The binder, a nanobody, covers a surface of the Bacillales quinol monooxygenase YgiN where a helical stretch lies beside a strand. Hydrophobic side chains line this patch, with glutamines, a lysine and an arginine among them.

Target sequence: MSKYSLLGKFTVQEGKRDTLTDILLKAAESMMNLDECQIYLVNISEVELNTVYVYEVWRDEEAHQASLTLEATQTLIKRAKPIITGMERICTLKTVGGKGV

Starting binder: QVQLVESGGGLVQPGGSLRLSCAASGFSISFLDMGWYRQAPGKQRELVARFLNDGSTDYADSVKGRFTISGDNAKNTVYLQMNSLKPEDTAVYYCNAESKYIRSRGESNDYWGQGTQVTVSS

Structure prediction before any mutation:
Amino acid sequence: MSKYSLLGKFTVQEGKRDTLTDILLKAAESMMNLDECQIYLVNISEVELNTVYVYEVWRDEEAHQASLTLEATQTLIKRAKPIITGMERICTLKTVGGKGV
Amino acid sequence: QVQLVESGGGLVQPGGSLRLSCAASGFSISFLDMGWYRQAPGKQRELVARFLNDGSTDYADSVKGRFTISGDNAKNTVYLQMNSLKPEDTAVYYCNAESKYIRSRGESNDYWGQGTQVTVSS
Repeated sequence: MSKYSLLGKFTVQEGKRDTLTDILLKAAESMMNLDECQIYLVNISEVELNTVYVYEVWRDEEAHQASLTLEATQTLIKRAKPIITGMERICTLKTVGGKGV
Repeated sequence: QVQLVESGGGLVQPGGSLRLSCAASGFSISFLDMGWYRQAPGKQRELVARFLNDGSTDYADSVKGRFTISGDNAKNTVYLQMNSLKPEDTAVYYCNAESKYIRSRGESNDYWGQGTQVTVSS
């Protein structure tokens, strides 16, 4: 059964990437017991110094939509909002299989 | 990539109440400036109420004291509570959201729902 995957990008105030990374890693920890979220990876670039990429794999789009209202997601938003300067959904994907899924 | 779905419209008697809902998908409403607009037949679309991403609100003079806009992050939904409705409130009500991404650079991105009809008549 195919999965709903997305790659997102946050841009952050200069000097705040480590702070955002910590916030996102705490959100990833809260996802550990959420079966609907199968992959939640926080990624940084050696070239883009003020960005953080998040790759997520969800059971389906509805599960991802419901996650927006989770307490953990709201906590992430509250802590991240003061330091982010933008966000973008780079792509959404239908994951058809592979290692790790 | 924000999708907006309005609900709650209908036929109501003068003096009555309705609550409109605008469910957002794609992004949390915490990152959006949202609003309600309305358009009566033969008239220009006009702002009714705005709910900004910092929680602040703004209202058209014609609805102040009668309408209340609010957000519920737990449901990713913005509401318009309409009290003391008058025949002149009859219109299609549209939910609007503007993207937070580009606000620091001066560009905005608008998203609109398909609208919900509100009719105030006996």

All structures and changes in binding here are computed, and none is confirmed by measurement. Numbering is sequential along each chain, without an antibody scheme.

At the start, the binder's CDR1 makes most of the contacts, reaching from target Q65 and R89 across M87 to I77 and K81. CDR2 also meets K81, CDR3 touches M87, and the framework hydrogen-bonds to Q65 and Q74. Edits always name binder residues, and each candidate is built on the running best, initially this starting design.

## Candidate 1: S30T+N53L

S30 in CDR1 and N53 in CDR2 both make backbone hydrogen bonds to target K81, and N53 also uses its side chain. With S30T+N53L, predicted binding deteriorates sharply versus the running best. No reliable pose emerges. Leucine cannot hydrogen-bond to lysine through its side chain, a plausible cost, but the threonine could also be responsible.

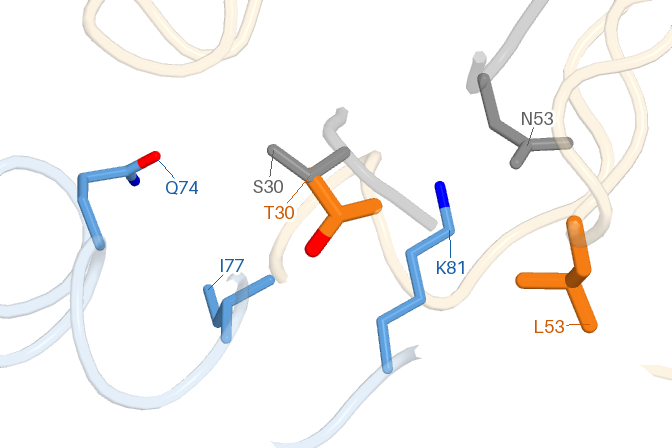
S30T+N53L near target Q74, I77 and K81, with old side chains gray, new ones orange and target residues blue. The close-ups each come from a single predicted structure, whose polar contacts are dashed; the text follows the consensus of the predictions, so the two can differ.

## Candidate 2: F31L

F31 in CDR1 rests against target I77, K81, I84 and M87. Think of F31L as a neutral edit for predicted binding. Leucine keeps all but I84. Binder S28 and S30 gain hydrogen bonds to target Q74, while S25 leaves Q65. A smaller hydrophobe seems adequate, perhaps because gains and losses cancel, and F31 stays.

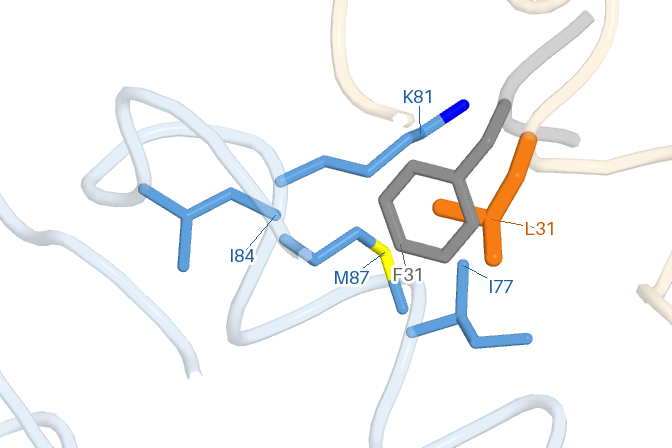
F31L with target I77, K81, I84 and M87.

## Candidate 3: G26A

G26 in CDR1 hydrogen-bonds through its backbone to target Q65 and R89. Relative to the running best, G26A leaves the modelled association essentially unaltered. Both bonds survive, as backbone interactions can, although binder S25 and F27 lose their packing against Q65 and R89 respectively. The methyl group appears tolerated but offers no advantage, so glycine remains.

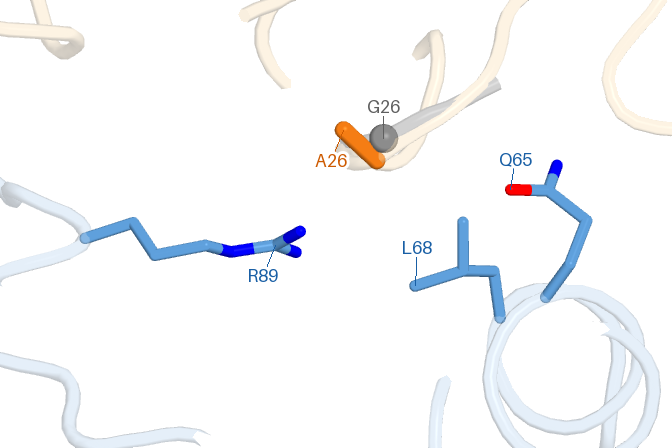
G26A with target Q65, L68 and R89.

## Candidate 4: F27K

F27 in CDR1 lies against target M87 and R89. Following F27K, predicted affinity falls steeply from that of the running best. The binder has no convincing placement. An aromatic ring suits both methionine and the flat end of arginine, whereas lysine probably gives up that packing and brings positive charge close to R89.

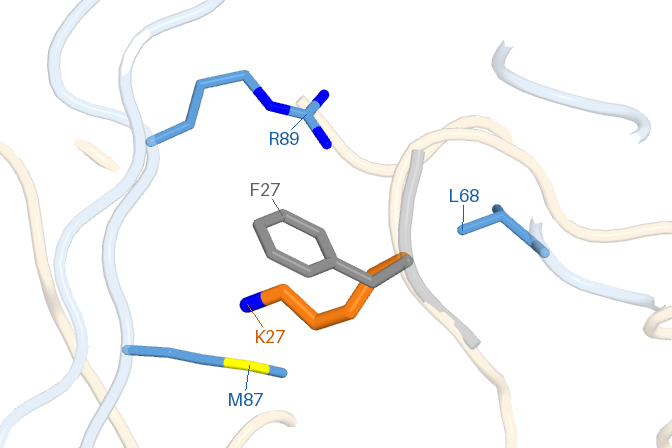
F27K laid onto the earlier design's pose, with target L68, M87 and R89.

## Candidate 5: Y101H

Y101 in CDR3 packs against M87 on the target strand. With Y101H, computed binding deteriorates greatly versus the running best. The pose becomes uncertain. Histidine is still aromatic, but it is smaller and more polar, and may cover the methionine poorly.

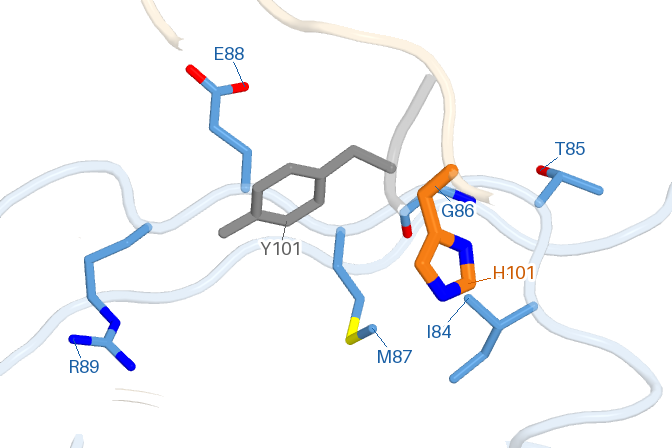
Y101H beside target I84 through R89.

## Candidate 6: S28Q+Y101F

S28 in CDR1 only grazes target L68, Q74 and I77, while Y101 leans on M87. Think of S28Q+Y101F as a major downgrade to predicted binding. There is no dependable pose to inspect. Glutamine may crowd the helical surface, or the tyrosine hydroxyl may matter; the pair cannot separate these explanations.

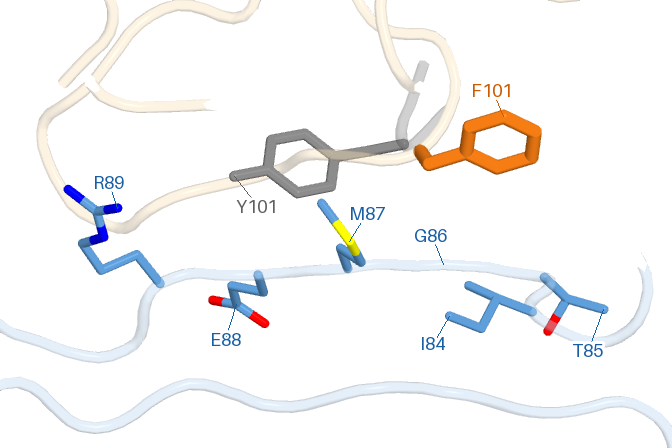
Y101F beside target I84 through R89.

## Candidate 7: D54S

D54 in CDR2 makes no persistent contact with the target. Relative to the running best, D54S weakens the predicted association. Serine makes none either, so the contacts do not explain the loss. An effect on loop shape or longer-range electrostatics is possible.

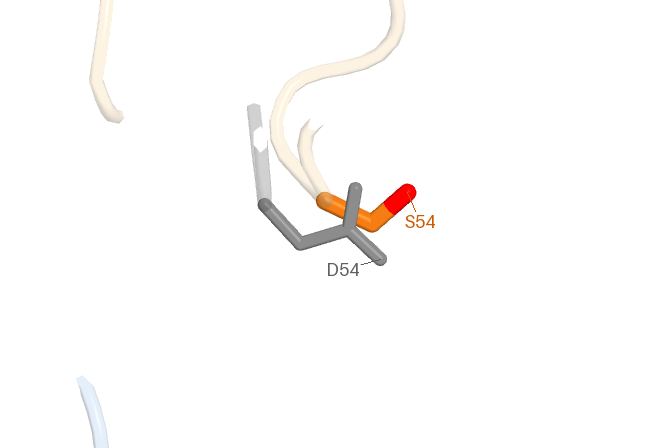
D54S, with no target residue close enough to draw.

## Candidate 8: Y101V

This edit returns to Y101 and its packing on target M87. Expected affinity after Y101V decreases against the running best. The drop is smaller than with histidine, though the pose is again unreliable. Valine is hydrophobic but short, which suggests that this position needs size as well as nonpolar surface.

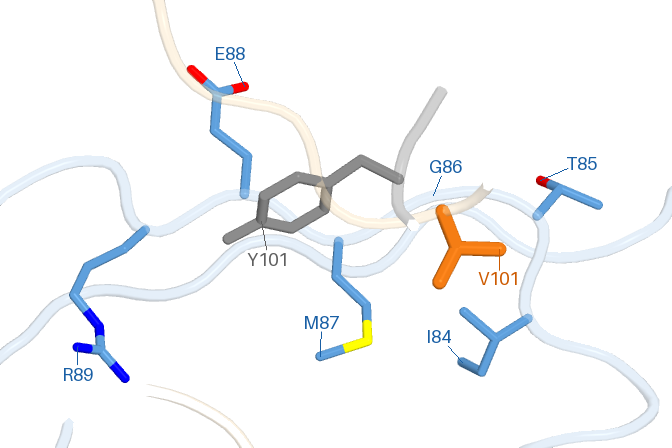
Y101V beside target I84 through R89.

## Candidate 9: G26T+S30L

Both old residues work through their backbones, G26 with target Q65 and R89, and S30 with K81. With G26T+S30L, modelled binding holds steady versus the running best. L30 keeps the K81 bond and adds packing on target Q74, I77 and K78. T26 bonds only to Q65, and binder S25 and F27 lose their packing on Q65 and R89. The changes may offset each other, and neither edit is kept.

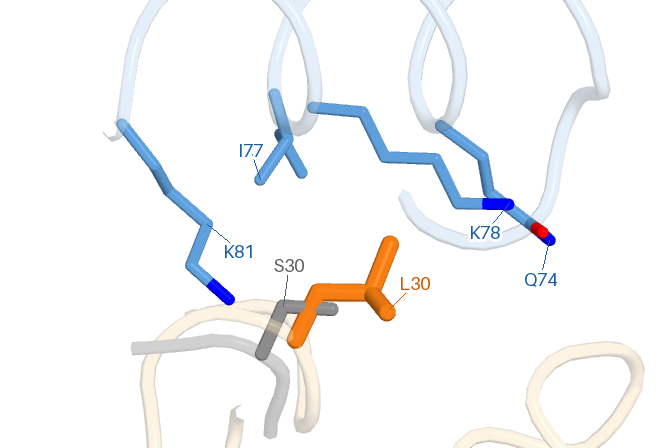
S30L with target Q74, I77, K78 and K81.

## Candidate 10: F27R+S104P

F27 contacts target M87 and R89, while S104 in CDR3 has no lasting partner. Think of F27R+S104P as a large step down in predicted binding. No clear pose is found. As with lysine, a positive charge replacing the ring near R89 is a likely problem, although proline could also distort CDR3.

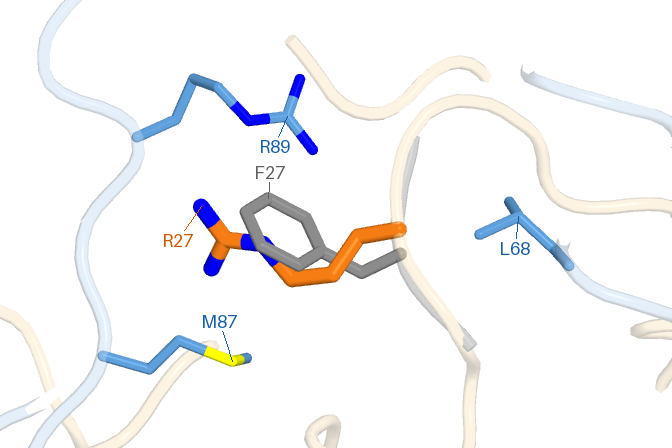
F27R with target L68, M87 and R89.

## Candidate 11: F31W

F31 again is the residue in question, set among target I77, K81, I84 and M87. Relative to the running best, F31W strengthens the computed association, and it is carried forward. Tryptophan packs on I77, K81 and M87, though not I84. Binder S28 and S30 gain hydrogen bonds to target Q74, and S30 also packs on I77. Leucine produced those same hydrogen bonds without a benefit, so the larger ring may help by filling this hydrophobic patch more fully.

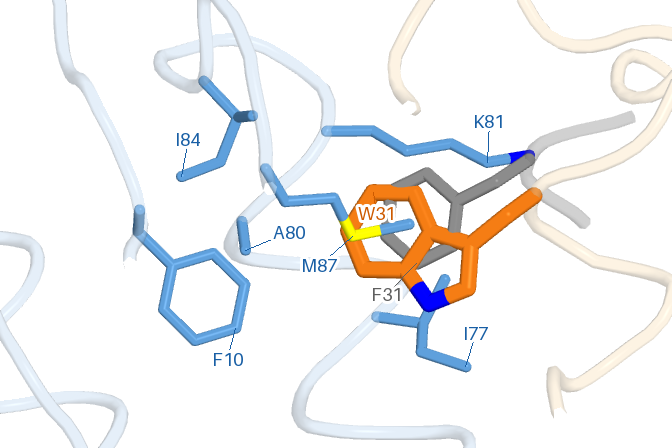
F31W with target F10, I77, A80, K81, I84 and M87.

## Candidate 12: Y101V+R103L

In the new running best, Y101 and R103 of CDR3 each form backbone-to-backbone hydrogen bonds with target M87. Y101 also packs on M87, while R103 lies against G86 and hydrogen-bonds to the T85 backbone. Following Y101V+R103L, predicted affinity falls below that of the running best. Both replacements merely brush the target, and binder N53 loses its side-chain bond to K81. These side chains may help hold the loop backbone against the strand. Y101V was already unfavorable alone, so the cost of R103L is unclear.

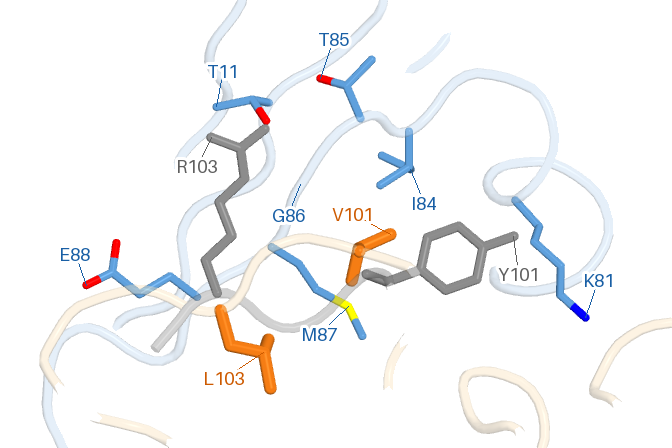
Y101V+R103L with target T11, K81 and I84 through E88.

## Candidate 13: S28Q+I102V

S28 now hydrogen-bonds to target Q74, and I102 in CDR3 rests on M87. With S28Q+I102V, expected binding deteriorates badly versus the running best. The model cannot settle on a pose. Both candidates containing S28Q fare poorly, hinting at limited room there, but it is never tested alone, and the shorter valine may also lose packing.

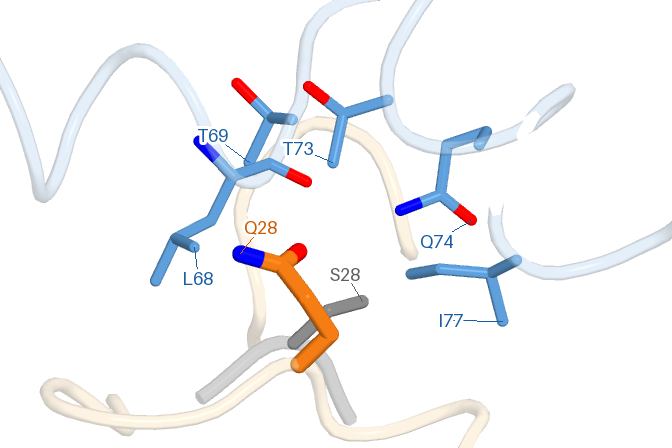
S28Q laid onto the earlier design's pose, with target L68, T69, T73, Q74 and I77.

## Candidate 14: N53D

N53 hydrogen-bonds to target K81 through both backbone and side chain. Think of N53D as an upgrade to predicted binding, and the new running best. Aspartate keeps the backbone bond and forms a salt bridge with K81, supplying a complementary charge with almost the same shape. Binder W31 now also reaches target F10 and I84, and Y101 packs on K81. The charge pair probably helps seat the surrounding loops.

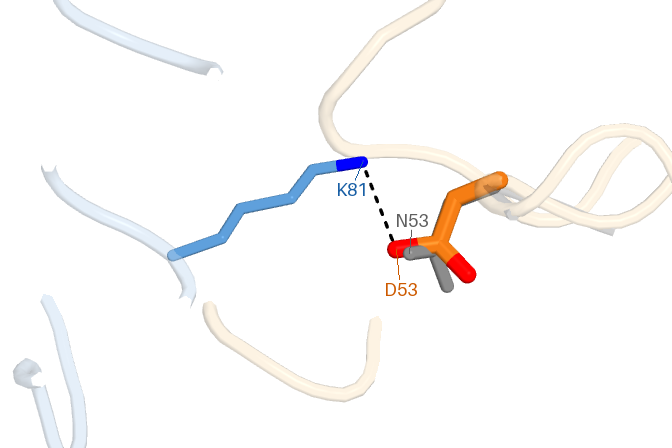
N53D with target K81.

## Candidate 15: M34I+N109E

Neither M34 in CDR1 nor N109 in CDR3 makes sustained contact with the target. Relative to the running best, M34I+N109E strengthens the modelled association, and both edits are kept. The new residues also stay off the target. Binder R105 gains a backbone hydrogen bond to target E88, while R103 loses its packing on G86. The benefit may come indirectly through loop conformation, and cannot be assigned to either edit.

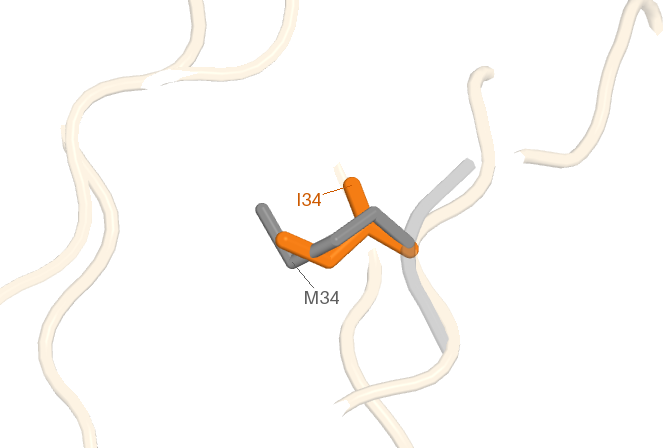
M34I, with no target residue close enough to draw.

## Candidate 16: F27A+R105Q

F27 still packs on target M87 and R89, and R105 in CDR3 has its backbone bond to E88. Predicted affinity after F27A+R105Q decreases with the running best as reference. A27 only skims target L68, and Q105 hardly reaches E88. Binder W31 loses target F10, although framework N76 picks up target T69. Losing the ring plausibly hurts even without added charge, but R105Q may share the cost.

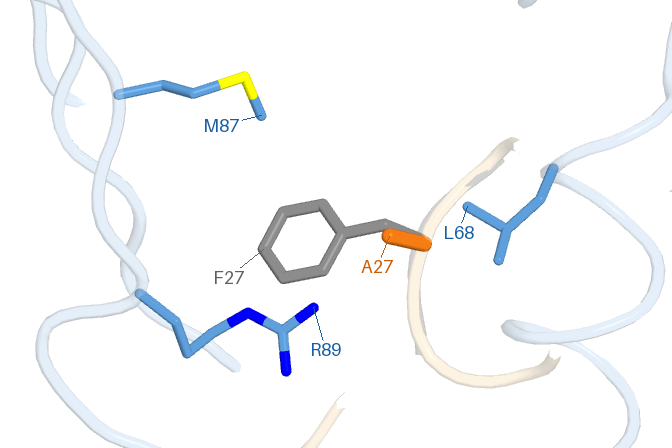
F27A with target L68, M87 and R89.

## What the target wants

The best design overall is candidate 15, carrying F31W+M34I+N53D+N109E. Its predicted binding is far better than that of the start, and its interface is modelled with confidence.

Final binder: QVQLVESGGGLVQPGGSLRLSCAASGFSISWLDIGWYRQAPGKQRELVARFLDDGSTDYADSVKGRFTISGDNAKNTVYLQMNSLKPEDTAVYYCNAESKYIRSRGESEDYWGQGTQVTVSS

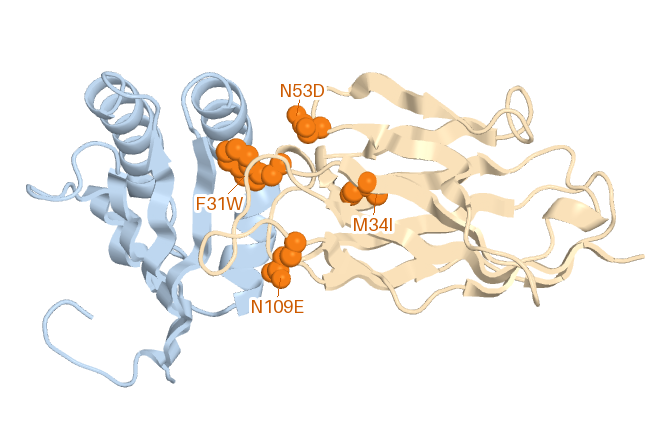
The final complex, with the target pale blue, the binder pale orange and side chains that differ from the start as orange spheres.

The predictions favor aromatic side chains around target M87: phenylalanine at binder 27, which also meets R89; tryptophan at 31, spreading to F10, I77, K81 and I84; and tyrosine at 101. They also favor aspartate at binder 53 opposite target K81.

Around this core, binder S28, S30 and N73 hydrogen-bond to target Q74, and the backbone at 24 and 26 holds Q65. CDR3 follows the target strand through backbone bonds at 101, 103 and 105, with I102 against M87. I34 and E109 are favored as a pair, and D54 is worth keeping, although none touches the target steadily.

The predictions argue against lysine at binder 27 and smaller residues at 101. Arginine or alanine at 27, glutamine at 28 and leucine at 53 are also suspect, but appear only alongside other edits.